Student: The target is a DUF5071 domain-containing protein from Gammaproteobacteria, possibly just one domain of it.

Target sequence: MRIIPNSKSDDEACENLSRVTDAEIIPYIYELLEWLQDINWPVAQHVAERLSKLGLELVEPILVVLNGTDEVWKYWIVSHLLYMVNDQVYQSLELKLRRMKSQPTQSEIKEEVYEAVCELLYTQKQV

Starting minibinder, 90 residues: SLMDDIIYAIEQAVALAEAAGDPEFLGEVVKMLKQILSYAQNLDEDSAKDKVAELKAYVLASNIDPDIKRRSVVQIKVVKVQLEKFFAAQ

Modelled complex:
Amino acid sequence: MRIIPNSKSDDEACENLSRVTDAEIIPYIYELLEWLQDINWPVAQHVAERLSKLGLELVEPILVVLNGTDEVWKYWIVSHLLYMVNDQVYQSLELKLRRMKSQPTQSEIKEEVYEAVCELLYTQKQV
Amino acid sequence: SLMDDIIYAIEQAVALAEAAGDPEFLGEVVKMLKQILSYAQNLDEDSAKDKVAELKAYVLASNIDPDIKRRSVVQIKVVKVQLEKFFAAQ
Repeated sequence: MRIIPNSKSDDEACENLSRVTDAEIIPYIYELLEWLQDINWPVAQHVAERLSKLGLELVEPILVVLNGTDEVWKYWIVSHLLYMVNDQVYQSLELKLRRMKSQPTQSEIKEEVYEAVCELLYTQKQV
Repeated sequence: SLMDDIIYAIEQAVALAEAAGDPEFLGEVVKMLKQILSYAQNLDEDSAKDKVAELKAYVLASNIDPDIKRRSVVQIKVVKVQLEKFFAAQ
């Protein structure tokens, strides 16, 4: 059963993603996160929704992106996916998010990642 | 096409503005999105980018549902990214 989209209009993969278990998805989290590099596609929206239901297995793959250089990809993760993840995943990412607020790069500011991080921390800072 | 990607992103921005349920907000957002599309069609990158910034400022200053406001800002970023891809390909 194919769960990794092969095009931006791959409705079959999106339907299969809804039907498979978390255990079946976990080996492919990095590949699925690559589809969030352009959230303009319905495929990206569906992938984000499905990934958000996972647990702590999300933390390391998300950190790989946040530690990388693709600022637009970081923007989609921060502004969309991280509003949907469970509290445990969010709390595990919070230290990194606070570092991005305190020490943003110029590229992160230019691509609005900095303001997206500030907004997320403000909105989700409900202890 | 890359122009079709811009149009799709704009359509999604209009849908969010409709969901706000505020006719004045919808009218202003649609007006500015039409201007952005026209600038893109005329290959006027600077004007398109300036209008995107103006639209974002308008949305942030508006008195609409906070969740729709946040999602609208994100959708404006989607429009901006599609414009950048389009102009980079020219």

What is the site like?

Tutor: The target offers aromatic Y75, W76 and Y83 near S79, an acidic patch of E111, E112, E115 and E119, and a loop bearing D38 and N40. The binder meets it mainly through helix 4, helped by helices 1 and 3. All the complexes are modeled, so structures and binding outcomes alike are predictions, not measurements.

Student: The first candidate has K77H and V81W in helix 4. Binder K77 lies against target Y75 and W76, hydrogen-bonds to the E111 backbone and forms salt bridges with E111 and E112. Binder V81 touches target W76. What happens?

Tutor: Predicted affinity falls sharply. The binder shifts, with H77 moving to target S79 and Y83 and helix 1 losing target N40, although binder W81 still meets target W76. Losing lysine's charge is a plausible cause.

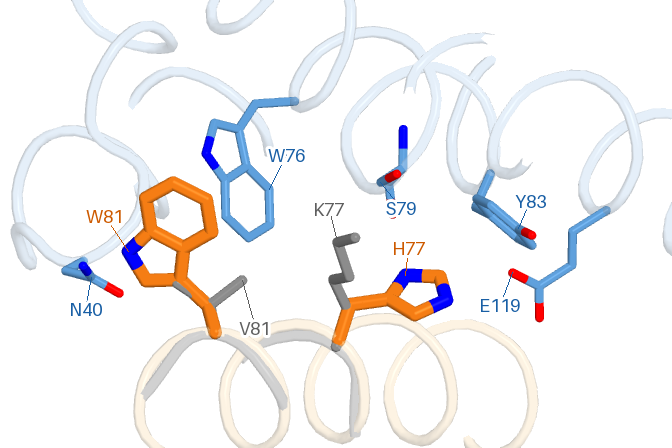
K77H and V81W near target W76, S79 and Y83, with old side chains gray and overlaid on the new pose, new ones orange and target residues blue. Dashes in these pictures mark polar contacts in a single prediction; a bond that most other predictions lack is treated as absent in the text.

Student: What about V73I and V74K, also in helix 4? V73 grazes target Y75, and V74 rests on target S79.

Tutor: This is a far poorer predicted binder. K74 reaches target W76, S79 and H80, but binder D5 loses its bond to target N40, and binder V81 leaves target W76. The longer side chain may disturb the surrounding fit.

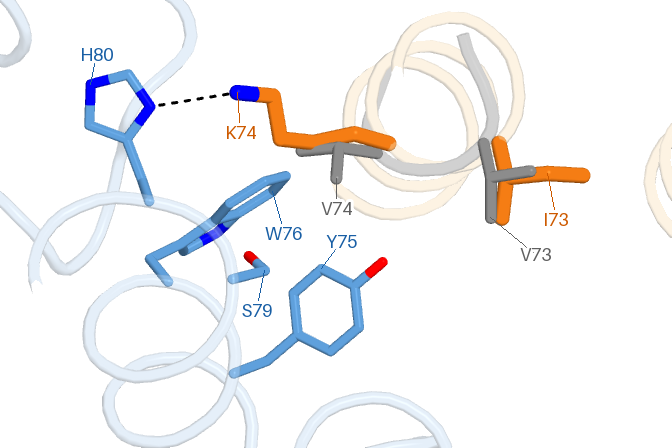
V73I and V74K with target Y75, W76, S79 and H80.

Student: And L2K in helix 1 with L26K in helix 2? Neither leucine has a lasting target contact.

Tutor: The pair comes out ahead in the prediction and becomes the parent sequence for what follows. Neither lysine engages the target steadily, so contacts don't explain the gain.

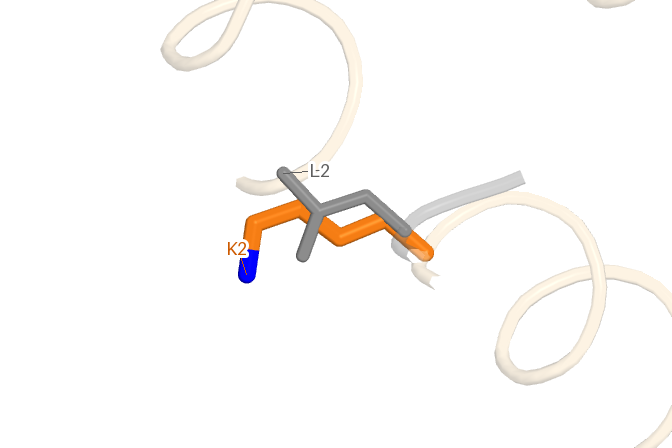
L2K, with no target residue near enough to show.

Student: How do K56G and K77T fare? K56, in helix 3, pairs with target E112 and E115, while K77 spans the target's aromatic and acidic patches.

Tutor: They are computed to be strongly unfavorable, leaving no reliable placement for the binder. Removing positive charges that face glutamates probably contributes.

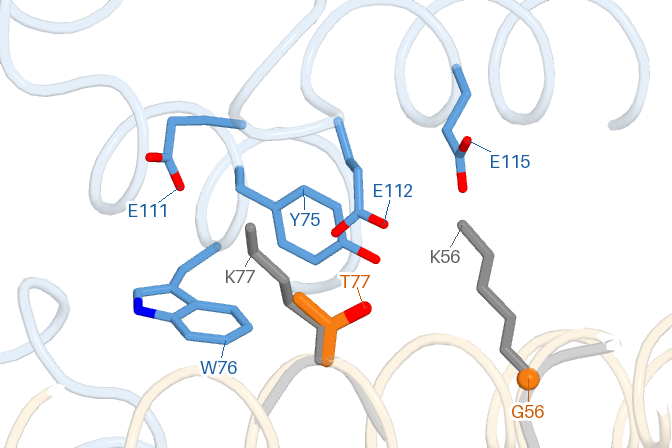
K56G and K77T overlaid on the parent pose, with target Y75, W76, E111, E112 and E115.

Student: What of K77E alone, replacing the lysine paired with target E111 and E112?

Tutor: It is predicted to diminish binding greatly, and the binder's position becomes uncertain. The acidic patch would likely repel a glutamate.

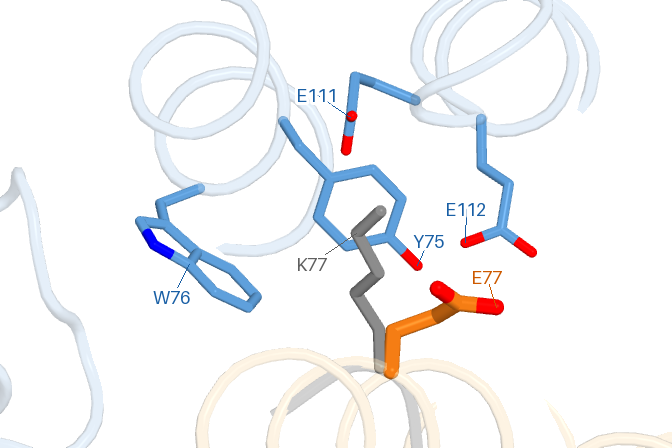
K77E on the parent pose, beside target Y75, W76, E111 and E112.

Student: Next come I76T and Q82S in helix 4. I76 has no stable partner on the target, while Q82 hydrogen-bonds to target D38 and leans on N40.

Tutor: This candidate lands far behind in the prediction, without a dependable pose. Serine may be too short to reach the loop, though I76T could also unsettle the binder's fold.

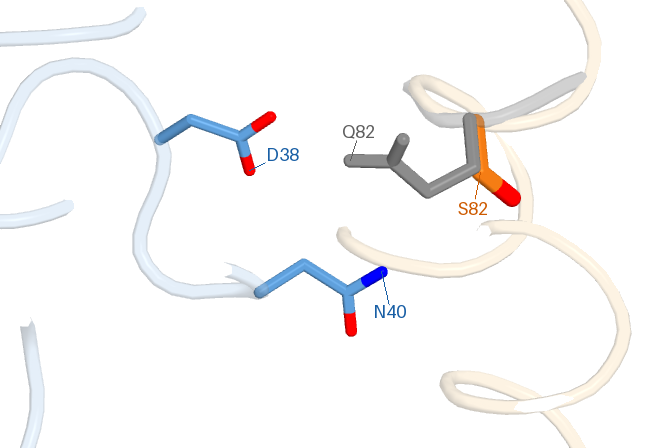
Q82S on the parent pose, with target D38 and N40.

Student: And R70N with V81L? In helix 4, R70 hydrogen-bonds to the target's S79 backbone and lies along Y83 and E119. V81 sits against target V72 and W76.

Tutor: Predicted affinity falls steeply, and no clear arrangement emerges. Asparagine lacks arginine's reach and leucine may crowd its neighbors, so either could be responsible.

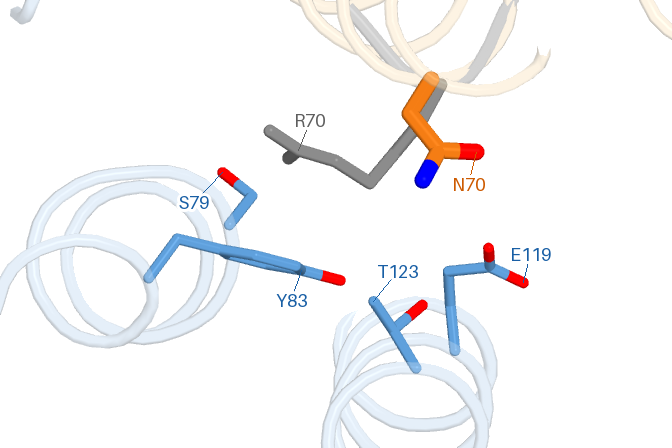
R70N on the parent pose, near target S79, Y83 and E119.

Student: What do D5L and Y8H do in helix 1? Binder D5 has a salt bridge to target K8 and a backbone hydrogen bond with target N40, which binder Y8 also touches.

Tutor: They make a much poorer predicted binder. Both new residues only brush target N40, the pose shifts, and binder R70 and V74 lose packing against target E119 and S79, respectively. Helix 1 may help hold helix 4 in place.

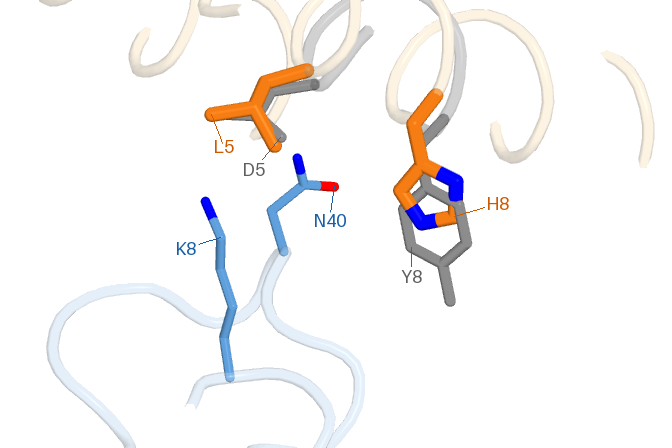
D5L and Y8H with target K8 and N40.

Student: Suppose D5N is paired with A9Q. D5 holds target K8 and N40, and A9, on the same helix, only skims N40.

Tutor: That is computed to be highly unfavorable, with the docking left unresolved. Asparagine cannot keep the salt bridge, and glutamine may be too bulky beside the loop.

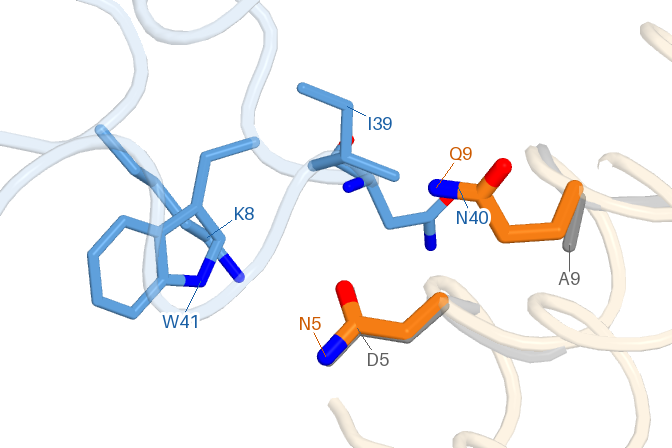
D5N and A9Q on the parent pose, with target K8, I39, N40 and W41.

Student: How about Y8N and R70Y? Binder Y8 covers target N40, and R70 contacts target S79, Y83 and E119.

Tutor: They come out far behind in the prediction, with no trustworthy pose. Asparagine offers less packing surface, and a rigid tyrosine probably cannot follow arginine's path.

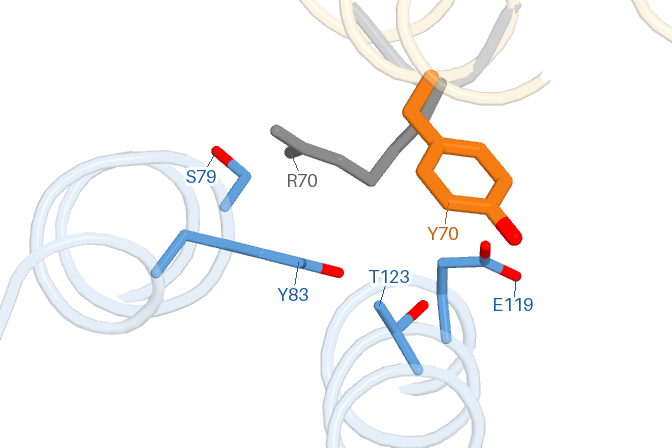
R70Y on the parent pose, beside target S79, Y83 and E119.

Student: And K2L with Q12K, at helix 1 positions that have no persistent target contact?

Tutor: Predicted affinity falls. Binder L2 stays uninvolved, and K12 only grazes target I39, N40 and Q45. Undoing L2K might matter, but the contacts give no clear explanation.

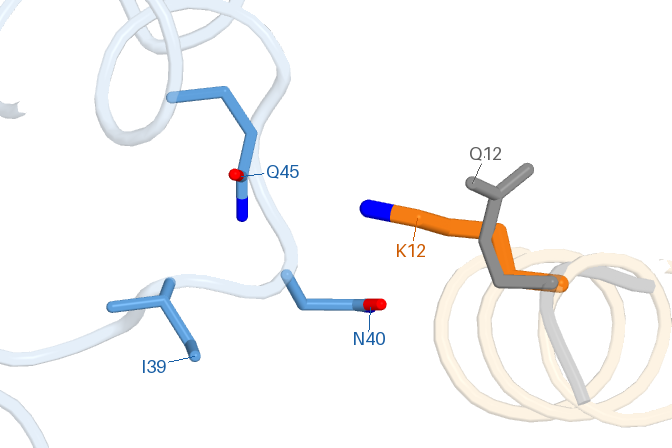
Q12K near target I39, N40 and Q45.

Student: What does K77H do by itself, where lysine meets target Y75, W76, E111 and E112?

Tutor: It is predicted to diminish binding severely, even without V81W, and the binder cannot be placed with confidence. Like threonine and glutamate, histidine lacks a long chain ending in a dependable positive charge, which this spot appears to need.

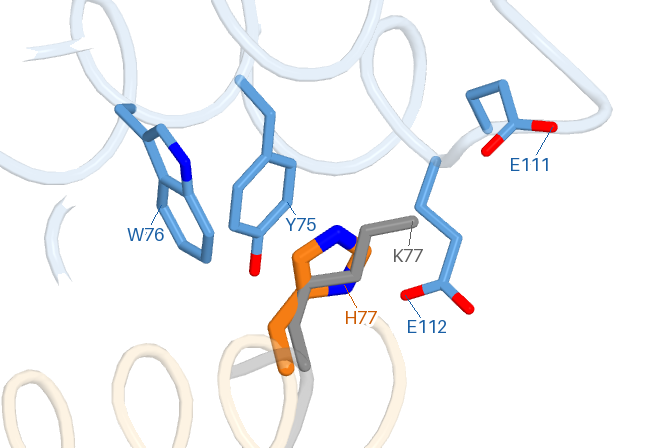
K77H with target Y75, W76, E111 and E112.

Student: Consider Y8D and K56I. Binder Y8 rests on target N40, and K56 bridges to target E112 and E115.

Tutor: The result is a far poorer predicted binder with no settled orientation. Losing the ring, the salt bridges or both could account for it.

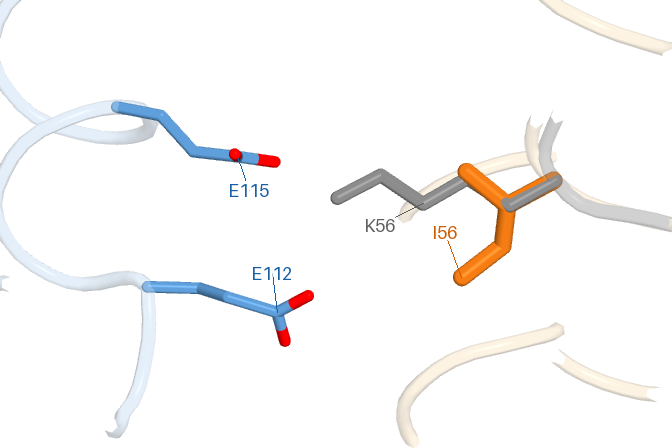
K56I on the parent pose, facing target E112 and E115.

Student: What about V78L in helix 4? The valine nestles against target N40 and W76.

Tutor: This mutation is computed to be very unfavorable, and no convincing complex forms. Leucine is also hydrophobic, so the problem is probably size or shape in a tight space.

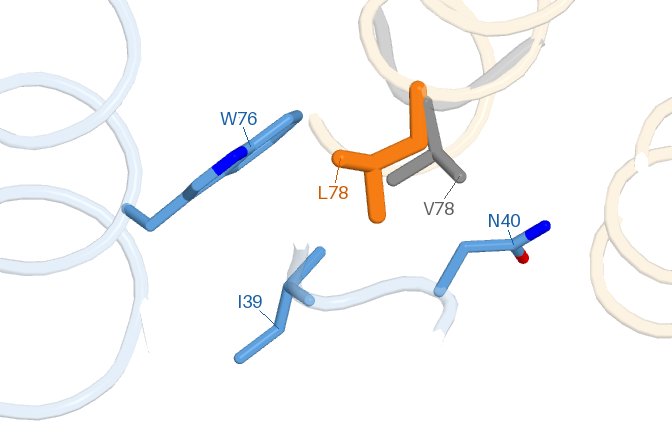
V78L on the parent pose, among target I39, N40 and W76.

Student: And L60Q in helix 3, where leucine makes no regular contact with the target?

Tutor: It is predicted to boost binding and joins the parent sequence. Q60 hydrogen-bonds to target E115, already a partner of binder K56. The amide likely helps by giving that carboxylate a donor that leucine cannot supply.

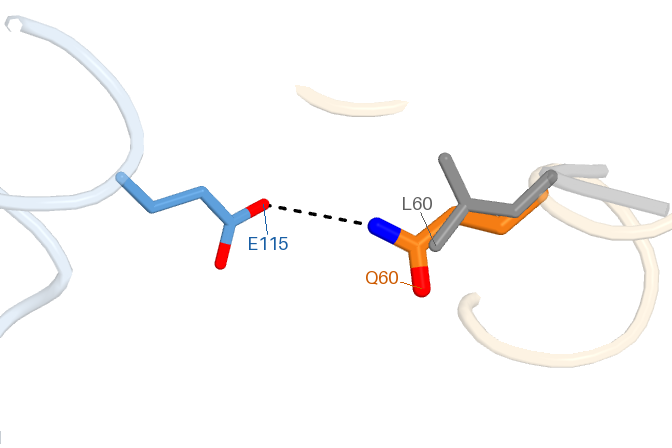
L60Q with target E115.

Student: How do R70K and K80R fare in helix 4? R70 meets target S79, Y83 and E119, while K80 only brushes target E112 in this parent sequence.

Tutor: They come out behind in the prediction. K70 keeps target S79 and Y83 but loses E119, and R80 finds no steady partner. Both mutations preserve charge, which suggests that reach and shape count too.

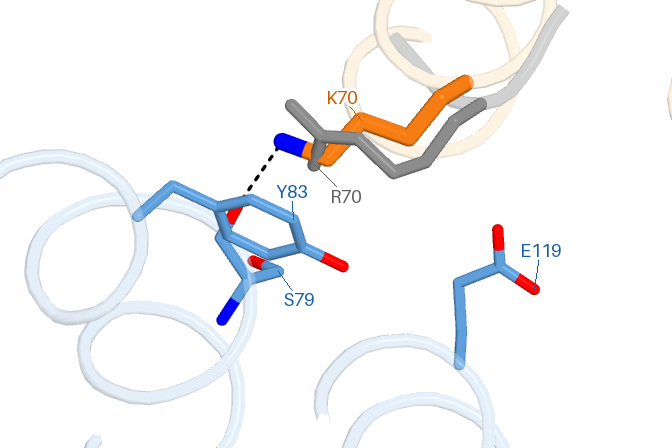
R70K with target S79, Y83 and E119.

Student: What about Q12K in helix 1 with D67E in helix 4? Neither existing residue touches the target consistently.

Tutor: Predicted affinity rises, and both are kept. Neither new residue has a steady target contact to explain it. Q12K also appears in the losing candidate with K2L, so it cannot be credited alone.

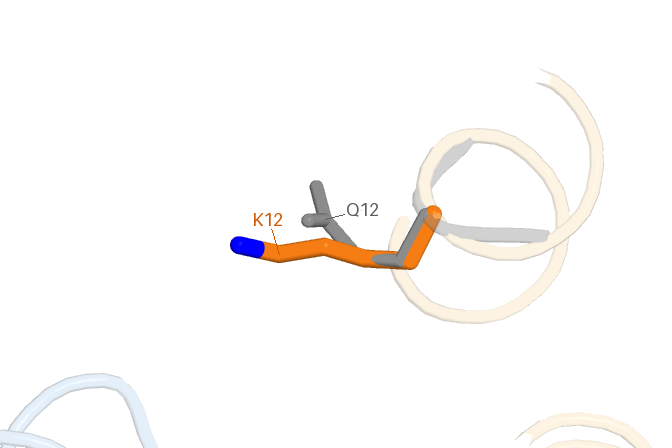
Q12K, with no target residue within drawing range.

Student: Which design is best overall?

Tutor: That last candidate, carrying L2K, Q12K, L26K, L60Q and D67E. It is a far better predicted binder than the start, with a confidently modeled interface.

Final sequence: SKMDDIIYAIEKAVALAEAAGDPEFKGEVVKMLKQILSYAQNLDEDSAKDKVAELKAYVQASNIDPEIKRRSVVQIKVVKVQLEKFFAAQ

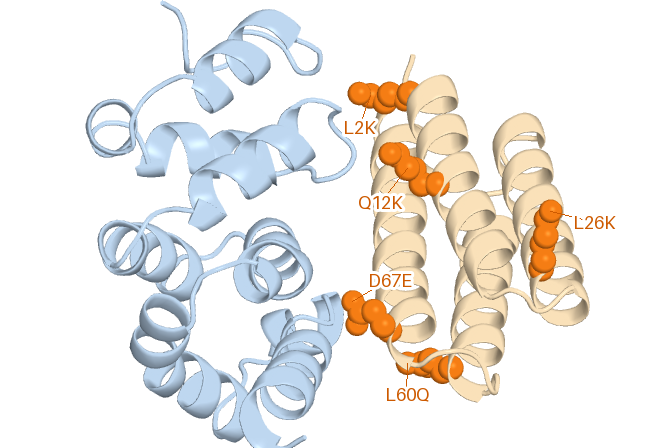
The final complex, with the target pale blue, the binder pale orange and side chains changed from the start as orange spheres.

Student: So what does this target want from a binder?

Tutor: The predictions favor lysine at binder position 77, lying across target Y75 and W76 with its charge at E111 and E112, and compact valine at 78, against target N40 and W76. They also favor glutamine at binder position 60, bonding to target E115. Single mutations support all three.

Evidence from paired mutations is less certain. It favors keeping binder K56 by the acidic patch, long R70 along target Y83, small hydrophobic V74 and V81 in helix 4, and acidic D5, aromatic Y8 and polar Q82 around target N40.

The predictions argue against removing positive charge opposite the target's glutamates, enlarging the binder's interface valines or shortening its hydrogen-bonding side chains. The predicted gains come from leaving that core intact and changing positions at its rim or beyond.